Nanobody edits against an HTH araC/xylS-type domain-containing protein

The target is the HTH araC/xylS-type domain-containing protein of Marinithermofilum abyssi: MFKKTTGVSPKRYLNQIRIEQAKRLLLKGDKNNTEICLMVGFNDPSHYYSVFRNMTGFSPLAFKHRHS

Starting nanobody binder, numbered sequentially along the chain: QVQLQESGGGLVQAGGSLRLSCAASAAVSSFNDTGWYRQAPGKERAAAAAAFSSGSTYAADSVKGRFTISRDNAKNTVYLQMNSLKPEDTAVYYCAAFKDGDDLKAYWGQGTQVTVSS

Structure prediction before any mutation:
């Protein structure tokens, strides 16, 4: 039901929200990426790194460099 | 290469305390994140507490007020003081350090078992 309404599963939708928050914090520039990981709700920096890369096509640091 | 060695785990009664130590072979100040991650039976490994190079700290909601992370840069050691322990704190506790860059560099200890009996 949720997926039909949004086009994604609840878990994937939550991760999209978290990654959008992470992008904003990265571009603000005053916190390191592993701190941002925990701030936006990921349990593990390695998982966060993987999800970020899967959704944006870049590592968090590469994303920051390309957009700042 | 960076090596992390945990100590201080063991069996403790509910309500008790333990202090975990993690000795690092490199300066702990060189990492973006040094901290403690735990994996309970049947669950994914998750951060319990972490200290960041910024000076800020993190603690999971389930351990806030009970666990305190600290670090001694002169001794290259990270500590986790665990108070008011509960059976649900039973897990393997891993010391971890992360260095962010184009690739994430992750360093993990071998883990130390903490068992909290009721």
């Amino acid at each position: 039901m949720f997926k039909k309404t949004t086009g994604v599963s609840p878990k994937r939708y939550l991760n999209q929200i978290r990654i959008e928050q992470a992008k904003r914090l990265l571009l603000k520039g005053d916190k390191n990426n592993t701190e941002i990981c925990l701030m936006v709700g990921f349990n593990d920096p390695s998982h966060y790194y993987s999800v970020f890369r899967n959704m944006t096509g870049f590592s968090p640091l590469a994303f920051k460099h390309r957009h700042s | 290469q960076v090596q992390l060695q945990e100590s201080g785990g063991g069996l403790v009664q509910a309500g008790g305390s333990l202090r975990l130590s993690c000795a690092a072979s490199a300066a702990v100040s060189s990492f973006n994140d040094t901290g403690w991650y735990r994996q309970a039976p049947g669950k994914e490994r998750a951060a319990a507490a972490a200290a960041f190079s910024s000076g800020s700290t993190y603690a999971a909601d389930s351990v806030k007020g009970r666990f305190t992370i600290s670090r001694d840069n002169a001794k290259n050691t990270v500590y986790l003081q665990m108070n008011s322990l509960k059976p649900e704190d039973t897990a393997v506790y891993y010391c971890a350090a992360f260095k962010d860059g184009d690739d994430l560099k992750a360093y993990w200890g071998q883990g130390t078992q903490v068992t909290v009996s009721s």

All structures and binding effects here come from computation, and experiments might show something different.

1. What happens when binder Phe98 changes to Leu and Leu104 to Asn? Both lie in CDR3, where Phe98 rests on target Thr34 and Pro45, and Leu104 on target Pro45 and Tyr49. Prediction: The edits are expected to be severely damaging, and the starting design remains the parent sequence. No reliable binding pose emerges. Shrinking one side chain and making the other polar probably weakens the nonpolar cover over target Pro45.

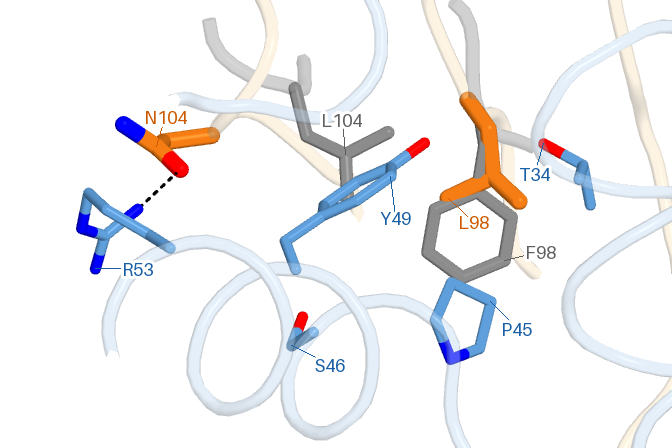
Phe98 to Leu and Leu104 to Asn near target Thr34, Pro45 and Tyr49, with old side chains gray, new ones orange and target residues blue. These views use one predicted model apiece and draw its polar contacts as dashes; the discussion ignores those that don't recur across predictions.

2. How does the binder fare with Phe52 to Gly and Ser56 to Pro in CDR2? Phe52 lies against target Glu35 and Leu38, and Ser56 hydrogen-bonds to that glutamate. Prediction: The modelled effect is negative, so the parent sequence stays. The nanobody binds in a different pose, with Gly52 grazing target Arg53 and the Pro56 backbone hydrogen-bonding to it. Without the ring and the hydroxyl, CDR2 may have too little to hold it at the original site.

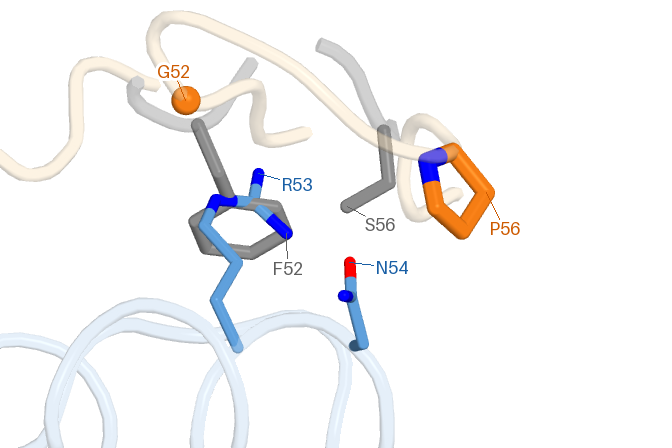
Phe52 to Gly and Ser56 to Pro near target Arg53 and Asn54, with the old binder laid onto the new pose.

3. What about Phe98 to Ile with Asp103 to Val in the binder's CDR3? Phe98 spans target Thr34 and Pro45, while Asp103 only brushes target Tyr49. Prediction: This mutant is predicted to impair binding and is dropped. Ile98 keeps target Pro45 but loses Thr34, and Val103 finds no lasting partner. Backbone hydrogen bonds from binder Ala47 to target Asn43 and binder Asp102 to target Ser59 also disappear. Isoleucine may lack the ring's reach.

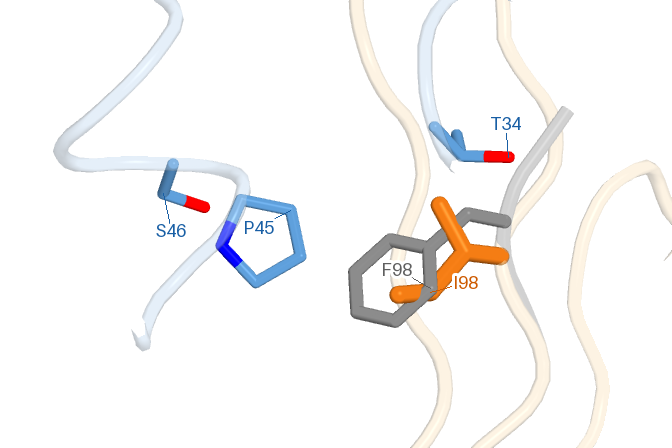
Phe98 to Ile beside target Thr34, Pro45 and Ser46.

4. What follows from Ser56 to Lys and Tyr58 to Leu? In the binder's CDR2, Ser56 hydrogen-bonds to target Glu35 and Tyr58 leans on target Leu38. Prediction: Binding is predicted to diminish sharply, and the parent sequence stands. The model cannot place the mutant with confidence. Lysine could in principle pair with glutamate, but it may be too long here, and leucine offers less surface than tyrosine.

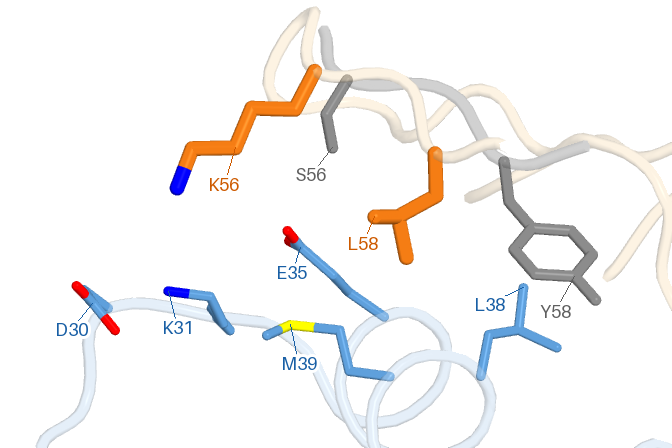
Ser56 to Lys and Tyr58 to Leu near target Lys31, Glu35 and Leu38.

5. Suppose binder Phe52 changes to Ala and Asp100 to Asn? Phe52 covers target Glu35 and Leu38, and Asp100 in CDR3 touches and hydrogen-bonds to target Asn33. Prediction: The computed effect is strongly negative, and neither edit is kept. No dependable pose is found. Asparagine preserves aspartate's shape, so the missing ring is the likelier cause, though the edits are not tested separately.

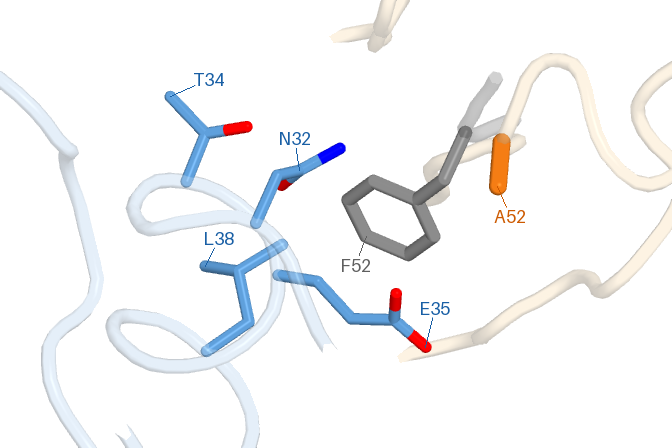
Phe52 to Ala near target Thr34, Glu35 and Leu38, with the mutant laid onto the earlier pose.

6. What do Asn32 to Ser and Tyr58 to Arg do? The backbone of binder Asn32, in CDR1, hydrogen-bonds to the target's own Asn32, and binder Tyr58 rests on target Leu38. Prediction: The pair is predicted to be damaging and is set aside. Ser32 only skims target Asn32, while Arg58 lies along target Leu38 and Met39. Despite its added reach, a flexible, charged side chain may suit these nonpolar residues less well than a ring.

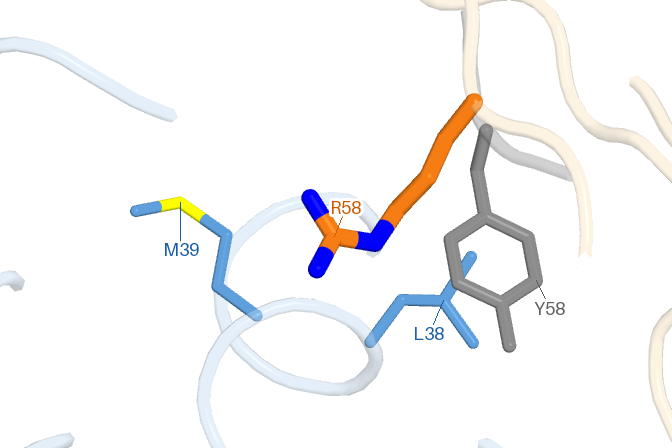
Tyr58 to Arg beside target Leu38 and Met39.

7. How does binder Tyr58 to Leu work alongside Gly101 to Met? Tyr58 contacts target Leu38, and Gly101 in CDR3 lightly touches target Tyr49, Ser59 and Leu61. Prediction: These edits are expected to impair binding greatly, leaving the parent sequence in place. The pose becomes uncertain. Both mutants with Leu58 so far behave this way, which suggests the ring matters, although methionine could also crowd the loop.

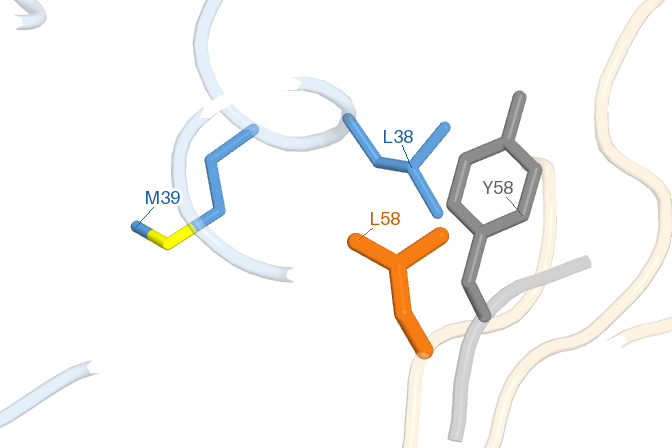
Tyr58 to Leu beside target Leu38 and Met39.

8. What is the effect of Asp33 to Lys and Asp103 to Asn in the binder? Asp33 in CDR1 sits against target Thr34, and Asp103 grazes target Tyr49. Prediction: A large loss of binding is predicted, so both aspartates stay. No convincing complex forms in the model. A long, positive lysine may fit poorly against target Thr34, but the charge removed at binder position 103 could matter too.

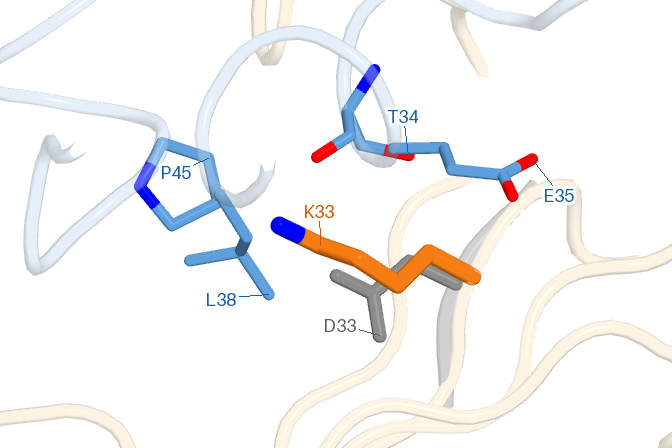
Asp33 to Lys near target Thr34, Glu35 and Leu38, with the mutant laid onto the earlier pose.

9. What comes of binder Asn32 to Asp and Asp100 to Glu? Asn32 makes a backbone hydrogen bond to target Asn32, and Asp100 touches and hydrogen-bonds to target Asn33. Prediction: The edits are predicted to be advantageous, and this mutant becomes the parent sequence. Glu100 lies against target Asn32 and Asn33, hydrogen-bonding to the latter's side chain and backbone. Asp32 retains only a light touch on target Asn32, and binder Ala47 loses its bond to target Asn43. Glutamate's extra reach may help, though the new charge in CDR1 could also contribute.

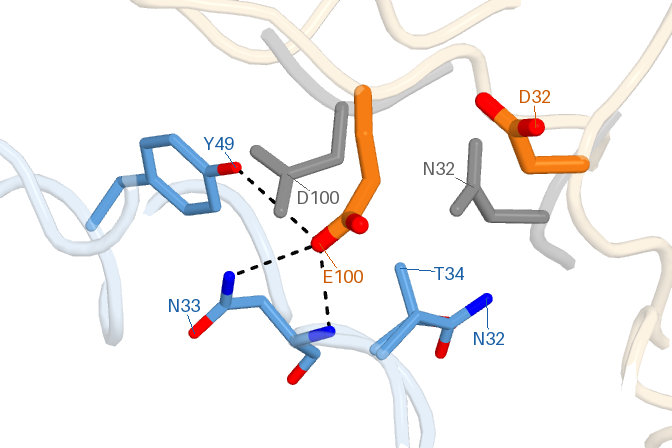
Asp100 to Glu and Asn32 to Asp near target Asn32, Asn33 and Thr34.

10. What if binder Ser56 changes to Asp and Glu100 back to Asp? Ser56 hydrogen-bonds to target Glu35, while Glu100 engages target Asn32 and Asn33. Prediction: The mutant is expected to diminish binding and is not adopted. Asp56 forms a salt bridge with target Lys31 but presses against the like charge of Glu35. Asp100 still touches target Asn33 but hydrogen-bonds to target Tyr49 instead. Repulsion between the two acids plausibly outweighs the salt bridge.

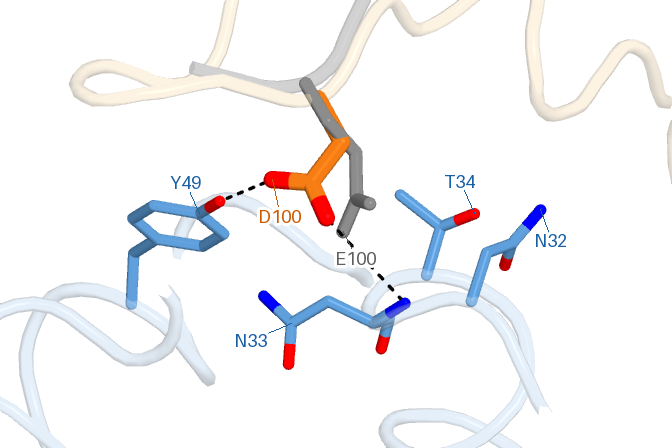
Glu100 to Asp near target Asn32, Asn33 and Tyr49.

11. How does the binder respond to Phe52 to Met and Phe98 to Met? The first ring meets target Glu35 and Leu38, the second target Thr34 and Pro45. Prediction: The predicted effect is heavily negative, and the parent sequence keeps both rings. The mutant has no trustworthy pose. Methionine is also nonpolar, which suggests that a flat, rigid shape matters at one or both positions.

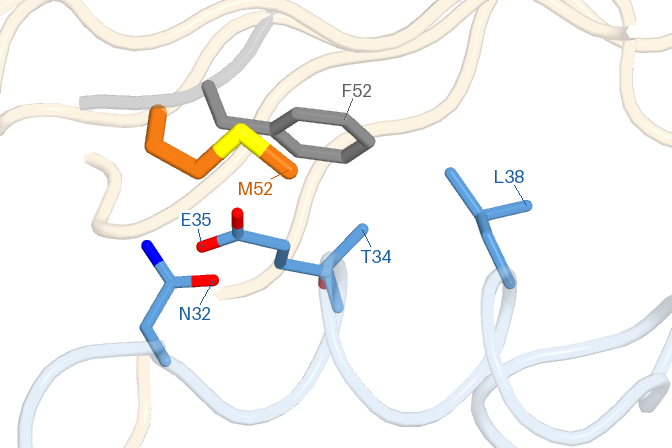
Phe52 to Met near target Thr34, Glu35 and Leu38.

12. What results from Ala50 to Met and Tyr58 to Asp in the binder's CDR2? Ala50 just reaches target Leu38, while Tyr58 rests on it. Prediction: Together they are predicted to impair binding, and they are discarded. Met50 merely brushes target Thr34 and Leu38, and Asp58 makes no stable contact. Binder Tyr37 leaves target Pro45 and hydrogen-bonds to the target Asn43 backbone, binder Ala46 loses that asparagine, and binder Leu104 gains target Ser46. Methionine apparently cannot replace the lost cover over target Leu38.

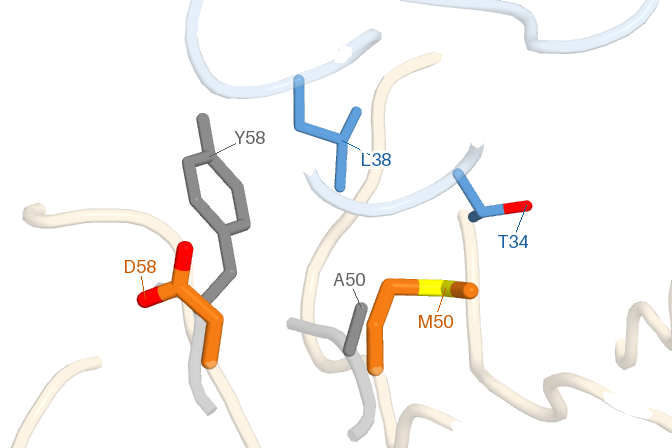
Ala50 to Met and Tyr58 to Asp near target Thr34 and Leu38.

13. And Asp32 to Thr with Asp33 to Asn in the binder's CDR1? Asp32 grazes target Asn32, while Asp33 now hydrogen-bonds to target Asn32 and Thr34 and sits against the threonine. Prediction: The computed effect is negative, so the aspartates remain. Thr32 skims both target residues, and binder Leu104 picks up target Ser46. The new Asn33 stays against target Thr34 but loses both hydrogen bonds, suggesting that a carboxylate is the better acceptor here.

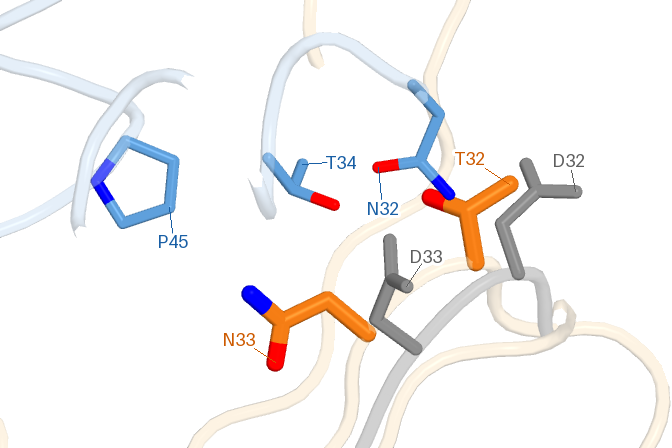
Asp32 to Thr and Asp33 to Asn near target Asn32, Thr34 and Pro45.

14. Where do Glu100 to Ser and Ala106 to Gly in CDR3 leave the binder? Glu100 lies against target Asn32 and Asn33 and hydrogen-bonds to the latter, while Ala106 brushes target Ser46. Prediction: The mutant is predicted to boost binding and becomes the parent sequence. Ser100 only grazes target Asn32, and Gly106 has no lasting contact. Elsewhere, binder Arg45 forms a salt bridge with target Asp44, and binder Ala47 regains its backbone bond to target Asn43. Binder Asp103 trades a salt bridge with target Arg53 for contact with Tyr49, and binder Leu104 leaves target Pro45. Smaller residues may let the loop and framework settle differently.

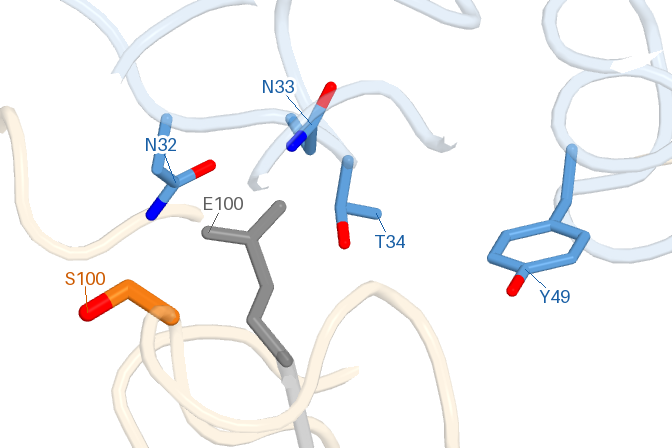
Glu100 to Ser near target Asn32, Asn33 and Tyr49.

15. What happens with binder Asp32 to Gly and Leu104 to Met? Asp32 lightly touches target Asn32, and Leu104 now nestles among target Asn33, Thr34, Tyr48 and Tyr49. Prediction: The edits are expected to be damaging and are not retained. Gly32 loses touch with the target, while Met104 keeps all of leucine's partners and adds target Pro45. The contacts do not explain the decline well, though both new residues bring flexibility that may be costly.

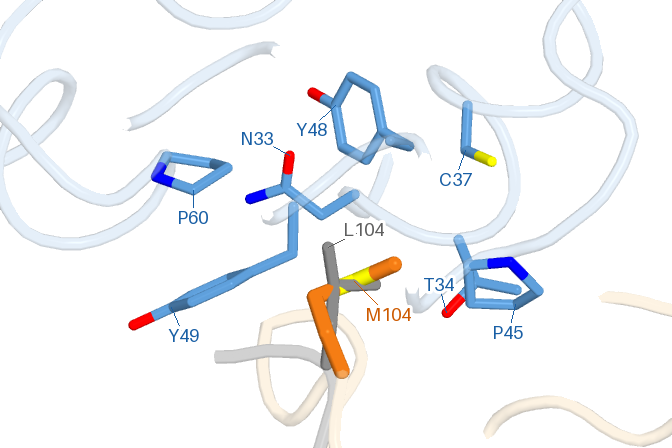
Leu104 to Met among target Asn33, Thr34, Pro45, Tyr48 and Tyr49.

16. How do Phe52 to Ala and Tyr58 to Val affect the binder? Phe52 now covers target Thr34, Glu35 and Leu38, and Tyr58 shares that leucine. Prediction: Modelled binding diminishes drastically, and the parent sequence holds. No pose can be assigned with confidence. Two small side chains probably leave this face of the target helix largely uncovered.

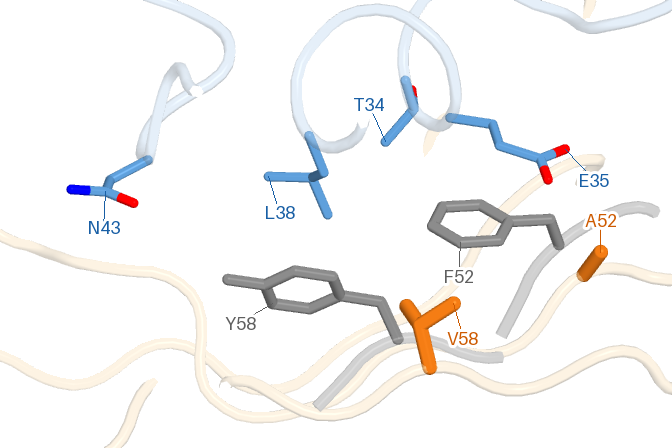
Phe52 to Ala and Tyr58 to Val near target Thr34, Glu35 and Leu38, with the mutant laid onto the earlier pose.

17. What about binder Val28 to Ile and Ser53 to Ala? Val28 in CDR1 has no persistent target contact, and Ser53 in CDR2 skims target Asn32. Prediction: The pair is predicted to improve binding and is carried forward. Ile28 likewise has no steady partner, and Ala53 keeps the same light touch, so the contacts do not account for the gain.

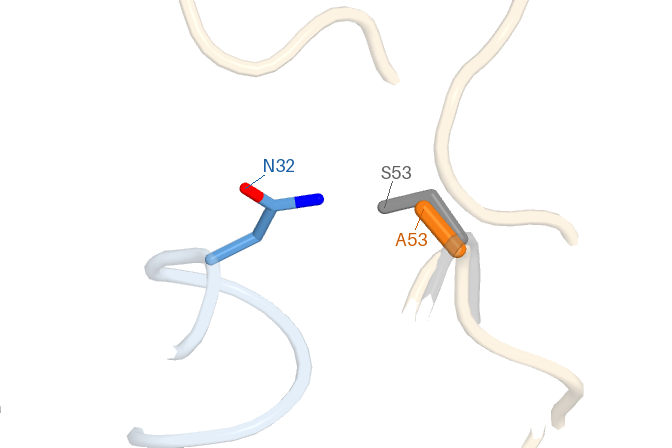
Ser53 to Ala beside target Asn32.

Mutant 17 is the best design overall, with a confidently modelled interface and far better predicted binding than the start. It carries Val28 to Ile, Asn32 to Asp, Ser53 to Ala, Asp100 to Ser and Ala106 to Gly.

Its sequence: QVQLQESGGGLVQAGGSLRLSCAASAAISSFDDTGWYRQAPGKERAAAAAAFASGSTYAADSVKGRFTISRDNAKNTVYLQMNSLKPEDTAVYYCAAFKSGDDLKGYWGQGTQVTVSS

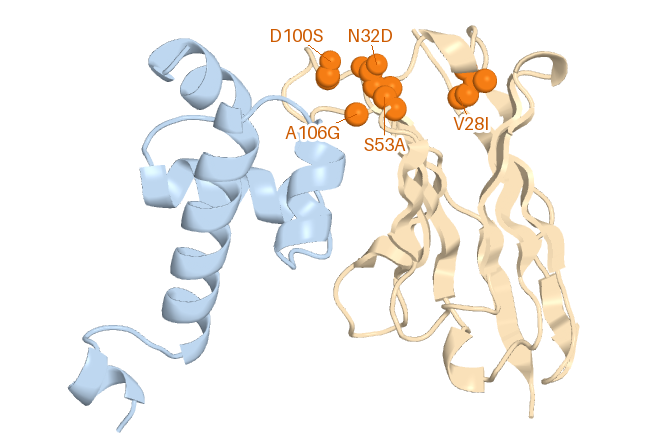
The whole final complex, with the target pale blue, the binder pale orange and side chains that differ from the start as orange spheres.

What does this target want from a binder? The predictions favor aromatic rings over its helical surface: binder Phe52 and Tyr58 on target Leu38, and binder Phe98 on target Thr34 and Pro45. Leucine suits binder position 104, beside target Tyr48 and Tyr49. The framework takes part too, with binder Tyr37 and Trp108 on target Pro45, binder Arg45 paired with target Asp44, and binder Ala46 and Ala47 at target Asn43.

For polar contacts, the models favor small hydroxyl side chains at binder positions 54 and 56, facing target Glu35. Aspartate suits binder position 33, near target Asn32 and Thr34, and position 103, near target Ser59 and Leu61. Small residues at binder positions 100 and 106 do well together, even with fewer direct contacts.

The predictions argue against replacing the rings at binder positions 52, 58 and 98, setting an acid next to target Glu35, or removing the carboxylate at binder position 33. Since every mutant combines two edits, these preferences are inferred from pairs.